The starting design was a 63-residue, four-helix minibinder set against a phytanoyl-CoA dioxygenase from Balneolaceae.

Target sequence: MNDSIDLLNEEYSITDSDINFYKKNGFIKLKNVLDKATLDYFNNEITKVVTEQNPLLKKPIEERNTFEQAFIQIGNLWKTNAIIKELVLSKRLGKIASDLMQVDGVRLYHDQALYKEPSKKIKNITPWHADQFYWPLDTENTITAWIPLQKTTPDMGPLAFSMESHKHDFGRSLEISDESEAKIQKSLSEANLELVDEGFDIGEISFHGGWTFHRASANTSDKVRAVMTVIYMEDGVKVSEFTNSAHPLDRDAFLPGLNPGDAAATDLNPLIFKR

Starting binder sequence: VRELFRDVRFYDGVRRMAPFFKVSPEELLKIIEEIIEEHGFDTESEETRDKILELLAERLENR

In silico complex, binder last:
């Protein structure tokens, strides 16, 4: 609808209190960023694409293994769908990202749809992690909009956050292994940081920094938890040196053709908002 | 093998498996190479890349 597209380009006011909360805690949940009509419009289109493009959904559910039932994840939907592109390139969301990070502008790193199907038998828990561990970006200024496409009750597996976890180096330069994962989880637990684990109202969106630890509980409800995400990076950032084996893989997927020291700005990474 | 990761659908699947199954990207790459060799897959086909994801998940589930 034209009204839904208009909202995506309207300003959402970010206060000094919002900025301070984000800087202190590494995330913020903002109410009334979008409305039900807008979310229903995009929910319909994103769900259609997710259903059509996810090869793991092509099996009957009785033939799917535990992993295939637990997680539905598809990225770069904006490249092939003009409707989803309007959400992903929203100036409203890009300005929120820019305001919270206090940067002049933001580029898209990538989008991603994240669906958790209901399961009574399988615990589709998303363990504690910080996304930027995987990203070869030479900046502290990355932020993810986590956009629930419906009201998300606590039993649907909403995102939960570890307050202030972005202020700690729990092993940012470690190679990905069972040993480093165990060390990171132990260090996070020993820091004894406060947990925020709450549902999301319709139109409530969270924004979390790339080094902010977060998790999601299992979806024990009767409903699919549908989420769209948009990952922003500061405009002008460069590709980092690679310190683990995930970095060159993420570079190949989202920063194709770039090397450490190159400006992180390909056709996949358009400028979304600039003051 | 790295060229497969320019297919974001393929990479999303692999990237999710690392923390889910608690395996390193290096181990994932090794298993992918084994699958490709065992089946003689032509990895330029989108359908073949989808099949590789399915087989990878099955092997990790059953280990």
């Amino acid at each position: 609808m034209n009204d839904s597209i208009d909202l995506l380009n309207e300003e959402y006011s970010i206060t000094d209190s919002d900025i301070n909360f984000y800087k202190k805690n590494g995330f913020i949940k903002l109410k009334n960023v979008l409305d039900k009509a807008t979310l229903d419009y995009f929910n319909n289109e994103i769900t259609k694409v997710v259903t059509e493009q996810n090869p793991l959904l092509k099996k009957p559910i009785e033939e799917r293994n535990t992993f295939e039932q637990a997680f539905i994840q598809i990225g770069n939907l904006w490249k092939t769908n003009a409707i989803i592109k309007e959400l992903v390139l929203s100036k409203r969301l890009g300005k929120i990202a820019s305001d919270l990070m206090q940067v002049d502008g933001v580029r898209l790193y990538h989008d991603q749809a994240l669906y958790k199907e209901p399961s009574k038998k399988i615990k589709n828990i998303t363990p504690w992690h910080a996304d930027q561990f995987y990203w070869p970006l030479d900046t502290e200024n990355t932020i993810t909009a986590w956009i629930p496409l419906q009201k998300t009750t606590p039993d649907m597996g909403p995102l939960a956050f570890s307050m202030e976890s972005h202020k700690h180096d729990f092993g940012r330069s470690l190679e990905i292994s069972d040993e480093s994962e165990a060390k990171i989880q132990k260090s996070l637990s020993e820091a004894n940081l406060e947990l925020v684990d709450e549902g999301f109202d319709i139109g409530e969106i969270s924004f979390h920094g790339g080094w902010t630890f977060h998790r999601a509980s299992a979806n024990t409800s009767d409903k699919v938890r549908a989420v769209m995400t948009v990952i922003y990076m500061e405009d002008g950032v460069k590709v980092s040196e690679f310190t683990n084996s995930a970095h060159p893989l993420d570079r190949d997927a989202f920063l194709p053709g770039l090397n450490p020291g190159d400006a992180a700005a390909t056709d996949l990474n358009p400028l979304i908002f600039k003051r | 093998v790295r060229e497969l990761f320019r297919d974001v659908r393929f990479y999303d699947g692999v990237r999710r498996m690392a923390p889910f199954f608690k395996v390193s990207p290096e181990e994932l790459l090794k298993i992918i190479e084994e699958i490709i060799e065992e089946h003689g897959f032509d990895t330029e086909s989108e359908e073949t890349r989808d099949k590789i994801l399915e087989l990878l998940a099955e092997r990790l589930e059953n280990r």

Helix 2 of the binder formed most of the interface. Its Y11 and R15 engaged target D250, while its R16, M17, F20 and F21 gathered around target F67. The other helices added contacts on the flanks. All structures, and all gains, losses and neutral effects, were computational estimates rather than measurements.

Each trial mutated the baseline, meaning the best design up to that point. Mutated residues belong to the binder, and the partners they touch belong to the target.

## Trial 1: V8L

V8, in helix 2, lay against target G75, N76 and F254. For the V8L variant, binding was expected to be on par with the baseline's. Leucine kept N76 and traded the other partners for A253, suggesting that extra bulk merely shifted the contact. Valine stayed.

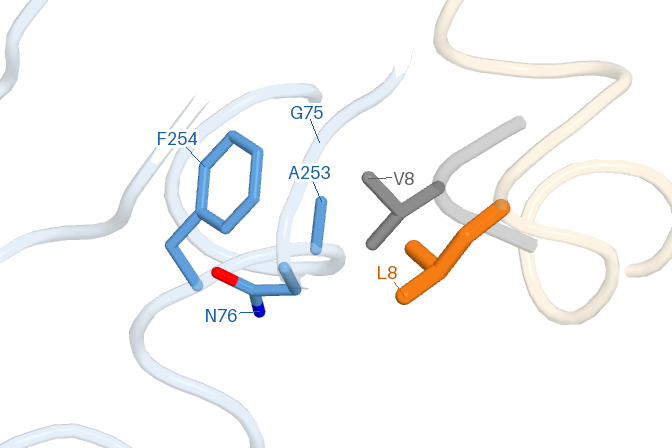
V8L is shown with the old side chain in gray, the new one in orange, and target G75, N76, A253 and F254 in blue. Dashes in these pictures mark polar contacts in a single prediction; the description keeps to bonds found in a majority of the models.

## Trial 2: D12T

D12, in helix 2, hydrogen-bonded to target Q73, G75 and Q112. The prediction classified D12T as affinity-enhancing, and it became the baseline. Threonine kept only the bond from its backbone to Q73, so the contacts did not explain the gain. Stripping water from a charged aspartate may have cost more than its hydrogen bonds repaid.

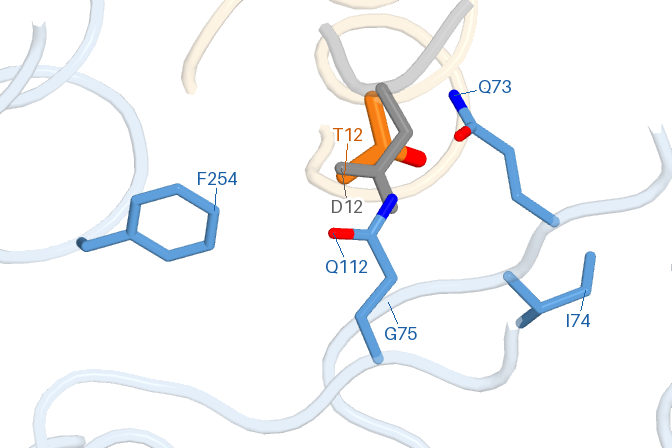
D12T is shown with target Q73, I74, G75, Q112 and F254.

## Trial 3: A57H

A57, in helix 4, only grazed target N65. With A57H in place, predicted binding fell. The variant could not be placed reliably on the target, leaving crowding by the larger ring as a guess. Alanine was retained.

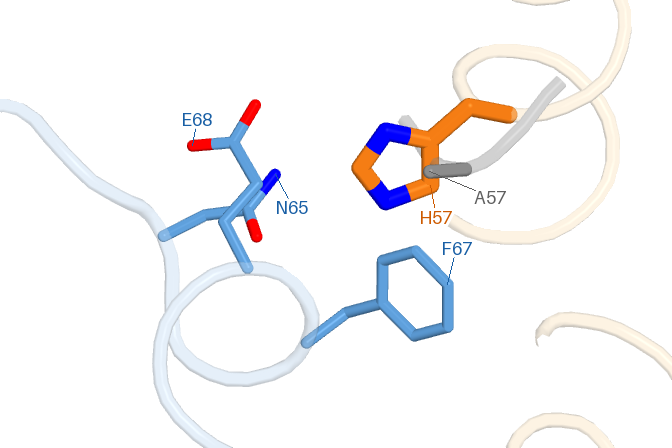
A57H is shown with target N65, F67 and E68.

## Trial 4: F5W, R9P and P25N

F5, in helix 1, rested on target L249, R9 brushed Q53 and P55, and P25, in helix 3, met I176, S245 and A246. The complex bearing F5W, R9P and P25N was predicted to be looser than the baseline's, and the set was dropped. W5 still reached L249, but P9 had no lasting partner and N25 kept only A246. Reduced packing or a proline distorting helix 2 could have been responsible.

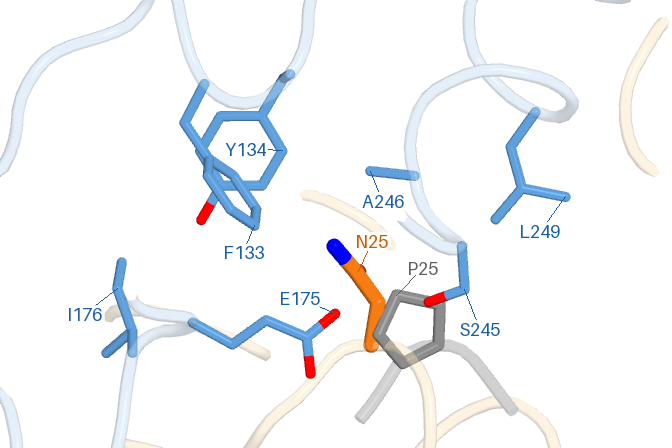
P25N is shown with target F133, Y134, E175, I176, S245, A246 and L249.

## Trial 5: V8P, Y11R and R16M

V8 and Y11 both contacted target A253 and F254, with Y11 also hydrogen-bonding to D250. R16 lay along target F67 and F71 and hydrogen-bonded to Q73. The predicted outcome for V8P, Y11R and R16M was a large loss of affinity, and the baseline stood. No dependable binding geometry emerged, and the loss could not be assigned to any one of these helix 2 mutations.

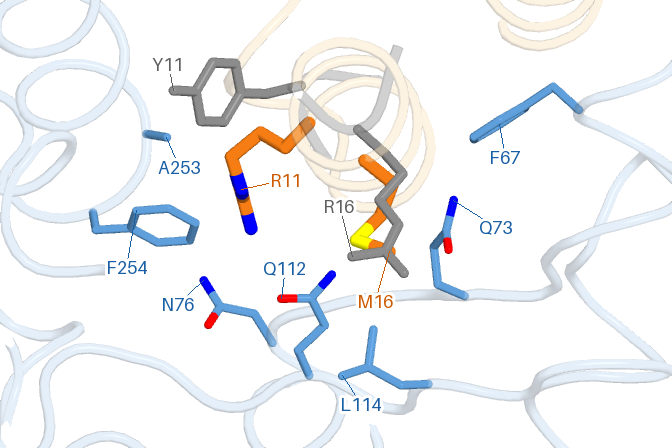
R16M and Y11R are shown with target F67, Q73, N76, Q112, L114, A253 and F254.

## Trial 6: R15Q and E58M

R15 formed a salt bridge with target D250 and a hydrogen bond with H110, whereas E58 scarcely reached N65. For the variant with R15Q and E58M, binding was expected to be weaker, and neither was kept. Q15 bonded to target Q112 instead, and M58 remained marginal. Losing the charge pair was a plausible cause, although the mutations were not separated.

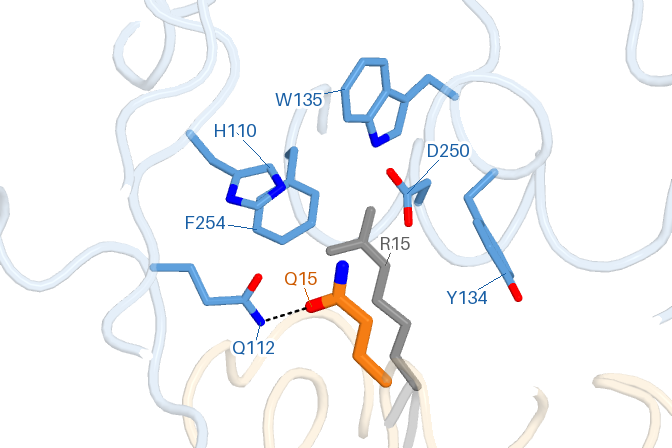
R15Q is shown with target H110, Q112, Y134, W135, D250 and F254.

## Trial 7: R16M

R16, which contacted target F67, F71 and Q73, was now mutated alone. R16M was classified as affinity-enhancing in the prediction and carried forward. Methionine gave up the hydrogen bond to Q73 but preserved the packing and added L114. This largely nonpolar patch probably suited a flexible, uncharged side chain better than arginine.

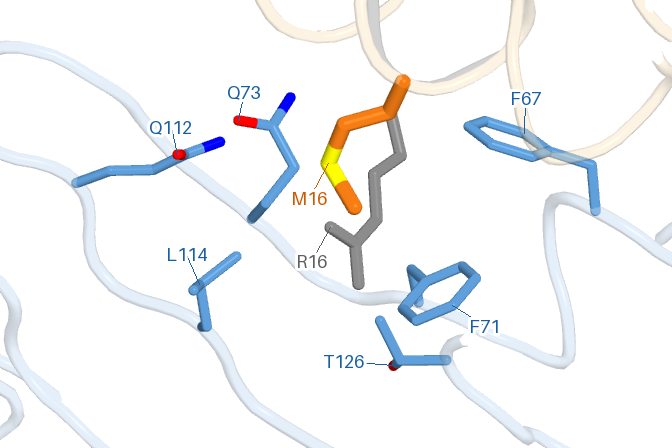
R16M is shown with target F67, F71, Q73, Q112, L114 and T126.

## Trial 8: P19L and P25M

P19, in helix 2, made only glancing contact with target Y134, and P25 sat against I176, S245 and A246. With P19L and P25M in place, predicted binding rose sharply, giving a new baseline. L19 nestled against target H129 and Y134, M25 met A246 and L249, and binder K22 gained contact with P127 and I176. Better hydrophobic coverage and the removal of helical prolines may both have helped, but neither mutation could be credited alone.

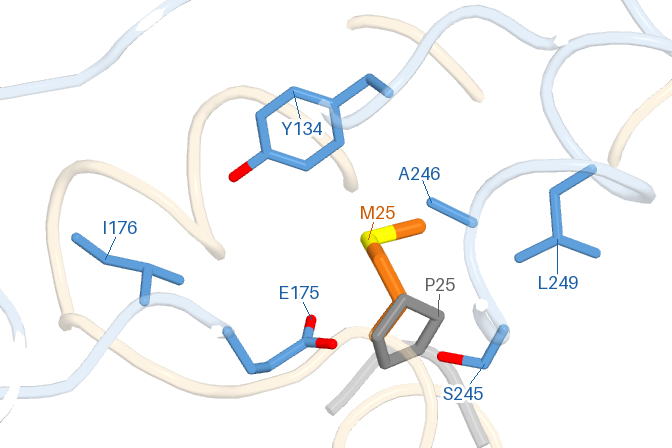
P25M is shown with target Y134, E175, I176, S245, A246 and L249.

## Trial 9: R9I and M25Y

R9 hydrogen-bonded to the backbone of target Q53, and M25 touched A246 and L249. The complex bearing R9I and M25Y was modelled as looser, so the baseline held. I9 met target P55 and I74, while Y25 added Y134, S245 and a backbone bond to E175. Binder R15 and L19 both lost Y134, suggesting that the tyrosine displaced useful neighbours, though the missing arginine bond may also have mattered.

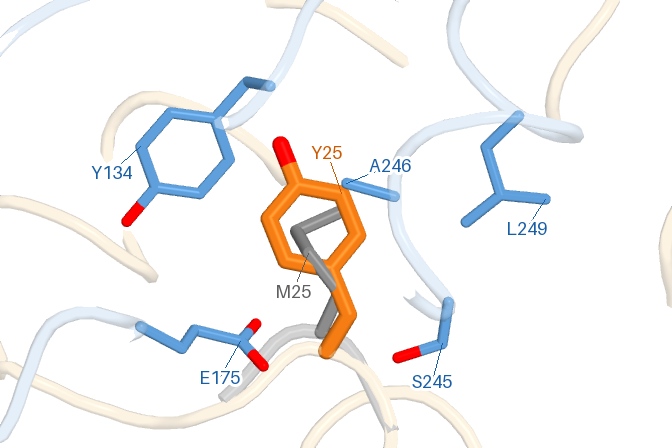
M25Y is shown with target Y134, E175, S245, A246 and L249.

## Trial 10: A18S

A18, in helix 2, lay just within reach of target Y134 and I176. For A18S, the predicted outcome was a loss of affinity, and alanine stayed. Serine made equally faint contact, while binder L19 lost Y134 and binder M25 lost A246. A hydroxyl may have been poorly suited to these nonpolar surroundings, and serine also favors helices less than alanine does.

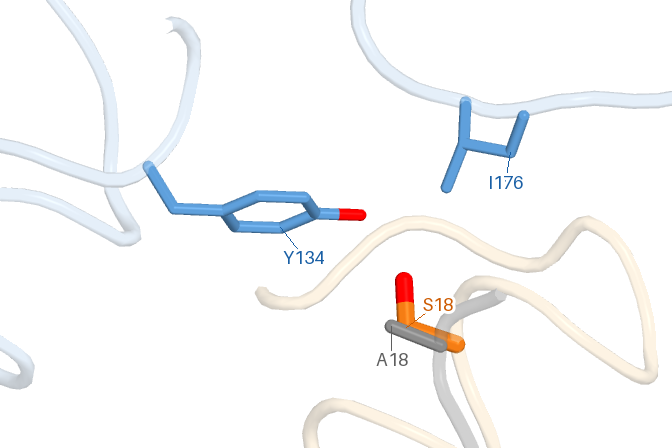
A18S is shown with target Y134 and I176.

## Trial 11: Y11Q

Y11 lay across target L249, D250, A253 and F254 and hydrogen-bonded to D250. For the Y11Q variant, binding was expected to match the baseline's, which remained in place. Glutamine lost L249 but preserved the hydrogen bond and the contacts with A253 and F254, implying that the aromatic ring was dispensable.

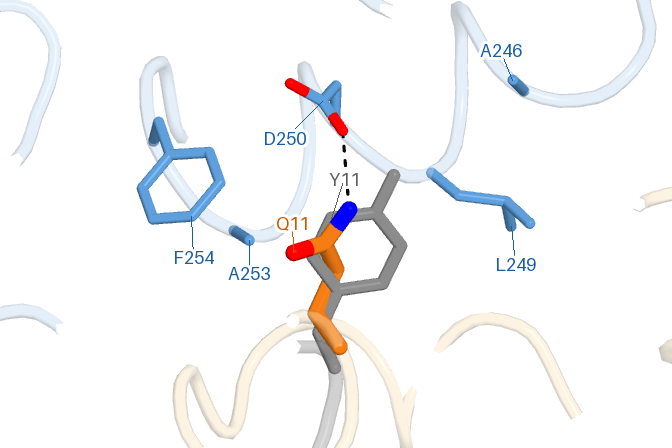
Y11Q is shown with target A246, L249, D250, A253 and F254.

## Trial 12: Y11R, E26K and I36V

Y11 hydrogen-bonded to target D250, the backbone of E26 bonded to S245, and I36, in helix 3, had no regular partner. Together, Y11R, E26K and I36V were predicted to be affinity-neutral and were not adopted. K26 only skimmed S245, and V36 stayed clear of the target. R11 formed a salt bridge with D250 as binder R15 lost its own, so one charge pair may simply have replaced another.

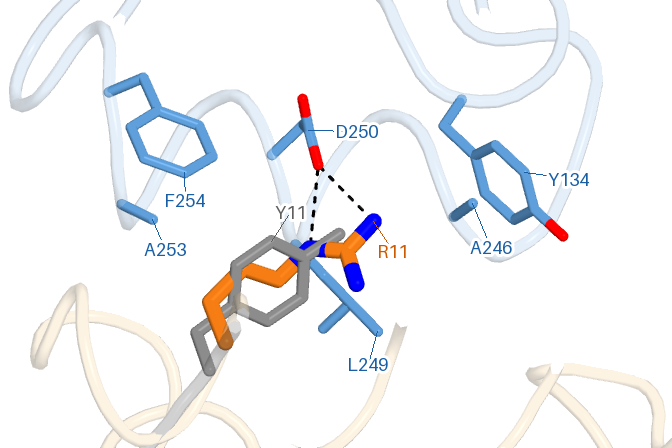
Y11R is shown with target Y134, A246, L249, D250, A253 and F254.

## Trial 13: M16R

M16 fitted against target F67, F71, Q73 and L114. With the reversion M16R in place, computed binding fell, and methionine was retained. Arginine lost L114, and binder L19 slipped off Y134. The result supported the inference that this patch preferred a nonpolar side chain.

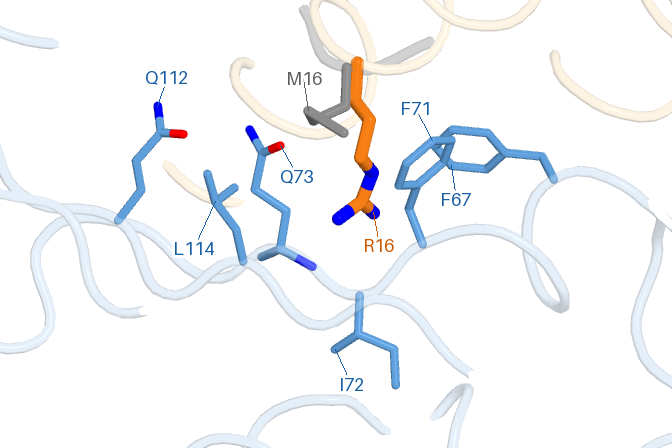
M16R is shown with target F67, F71, I72, Q73, Q112 and L114.

## Trial 14: R49K

R49, in helix 4, had no persistent contact with the target. The complex bearing R49K was predicted to be about as tight as the baseline's, and arginine stayed. Lysine likewise found no partner, consistent with a charge-preserving swap away from the interface.

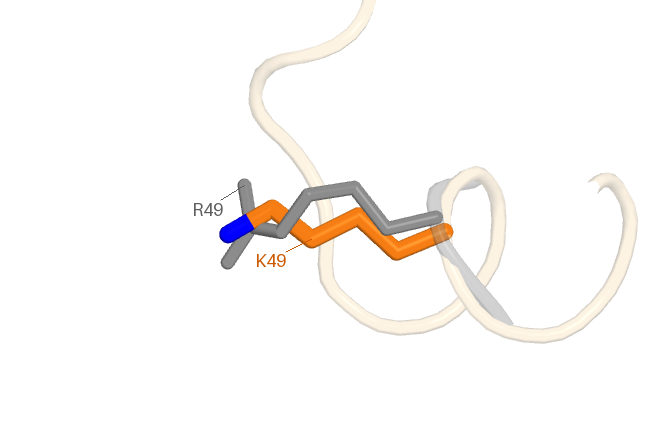
R49K is shown with no target residue near enough to draw.

## Trial 15: T12L and M25F

T12 hydrogen-bonded to target Q73 and touched Q112, while M25 rested on A246 and L249. The predicted outcome for T12L with M25F was a loss of affinity, and both were dropped. L12 reached F254 but gave up the Q73 bond. F25 spread onto target Y134, as tyrosine had, and binder L19 again lost that contact. Either the missing hydroxyl or aromatic crowding could have explained the decline.

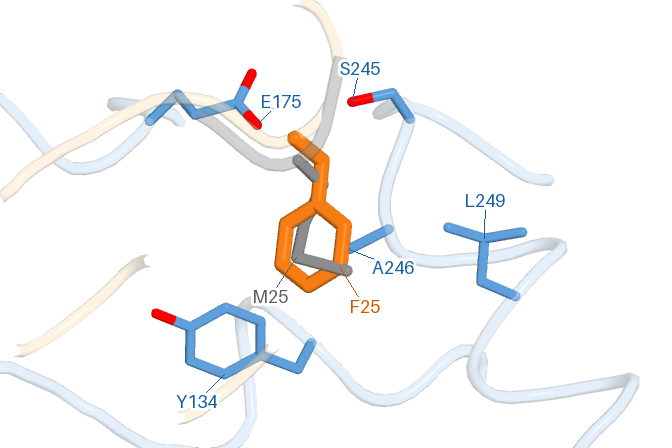
M25F is shown with target Y134, E175, S245, A246 and L249.

## Trial 16: Y11M

Y11 still covered target L249, D250, A253 and F254. For the Y11M variant, expected binding was comparable to the baseline's, and tyrosine was kept. Methionine covered the same residues without hydrogen-bonding to D250, and binder R15 lost its bond to H110. Contact with A253 and F254, shared by tyrosine, glutamine, arginine and methionine, appeared to be enough here.

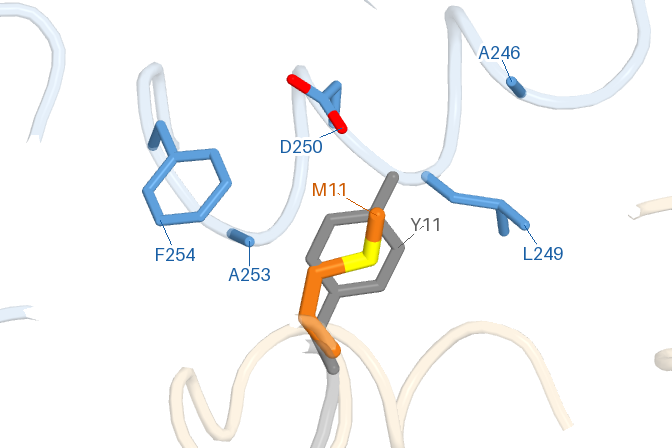
Y11M is shown with target A246, L249, D250, A253 and F254.

## Trial 17: L19H and F21I

L19 leaned on target H129 and Y134, and F21 on F67. The prediction classified L19H with F21I as strongly affinity-reducing, and the pair was discarded. H19 shifted to I176, I21 had no stable partner, and binder R15 lost its bond to H110. Disrupting hydrophobic contacts on both target patches probably unseated this end of helix 2, though each mutation's share was unresolved.

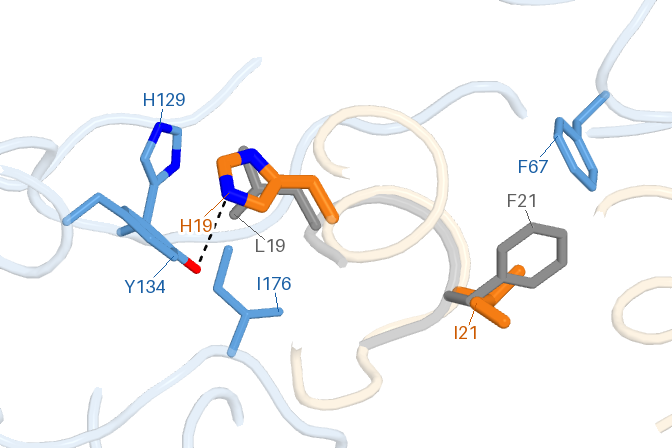
L19H and F21I are shown with target F67, H129, Y134 and I176.

## Trial 18: V8P, I36V and S45D

V8 touched target G75, N76, A253 and F254, whereas I36 and the loop residue S45 had no consistent partners. With V8P, I36V and S45D in place, predicted binding rose, and all were kept. P8 retained N76 and F254, while V36 and D45 stayed off the interface. Binder F5 gained a backbone-to-backbone hydrogen bond with A253, and binder R9 bonded to Q53 and the G75 backbone. Proline near the start of helix 2 may have positioned these neighbours, but its effect was not isolated.

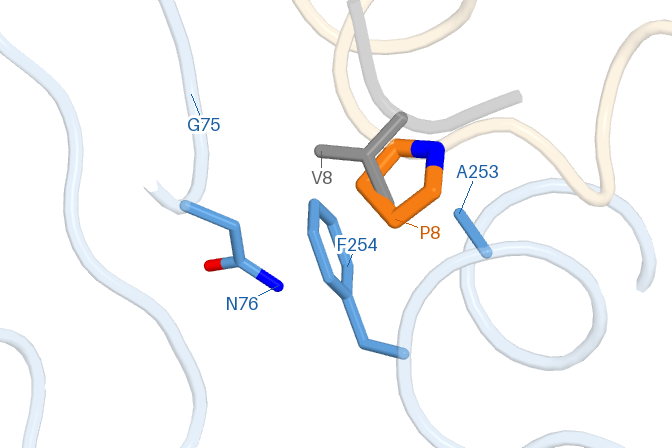
V8P is shown with target G75, N76, A253 and F254.

## The final design and the target's preferences

The best design carried V8P, D12T, R16M, P19L, P25M, I36V and S45D. It was predicted to bind far better than the start, with a confidently modelled interface.

Final binder sequence: VRELFRDPRFYTGVRMMALFFKVSMEELLKIIEEIVEEHGFDTEDEETRDKILELLAERLENR

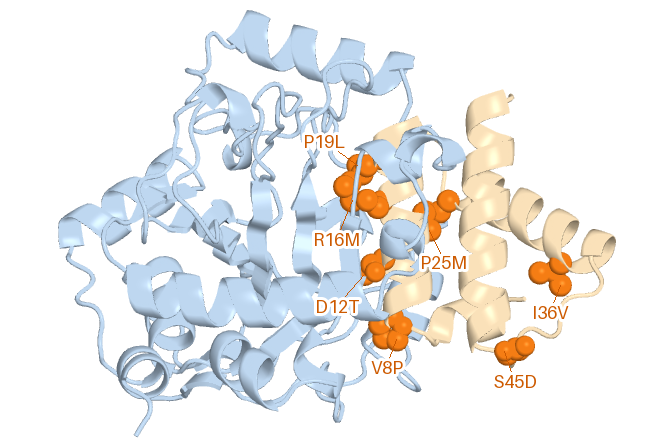
The whole final complex is shown with the target in pale blue, the binder in pale orange and the side chains that differ from the start as orange spheres.

The predictions favored an interface carried by helix 2, with hydrophobic side chains facing the target's aromatic patches: binder M16, M17, F20 and F21 around target F67, and binder L19 against target H129 and Y134. They also favored a small, neutral threonine at position 12, an arginine at 15 paired with target D250, and a flexible methionine at 25 beside target A246 and L249. Position 11 tolerated varied long side chains, and proline at 8 was favorable in only one of its two combinations.

The predictions disfavored aspartate at 12, arginine at 16, serine at 18 and histidine at 57. Combined mutations also argued, less directly, against aromatic residues at 25 and against giving up binder R9, R15, L19 or F21. Extra contacts offered little predicted benefit when a neighbouring residue lost its own.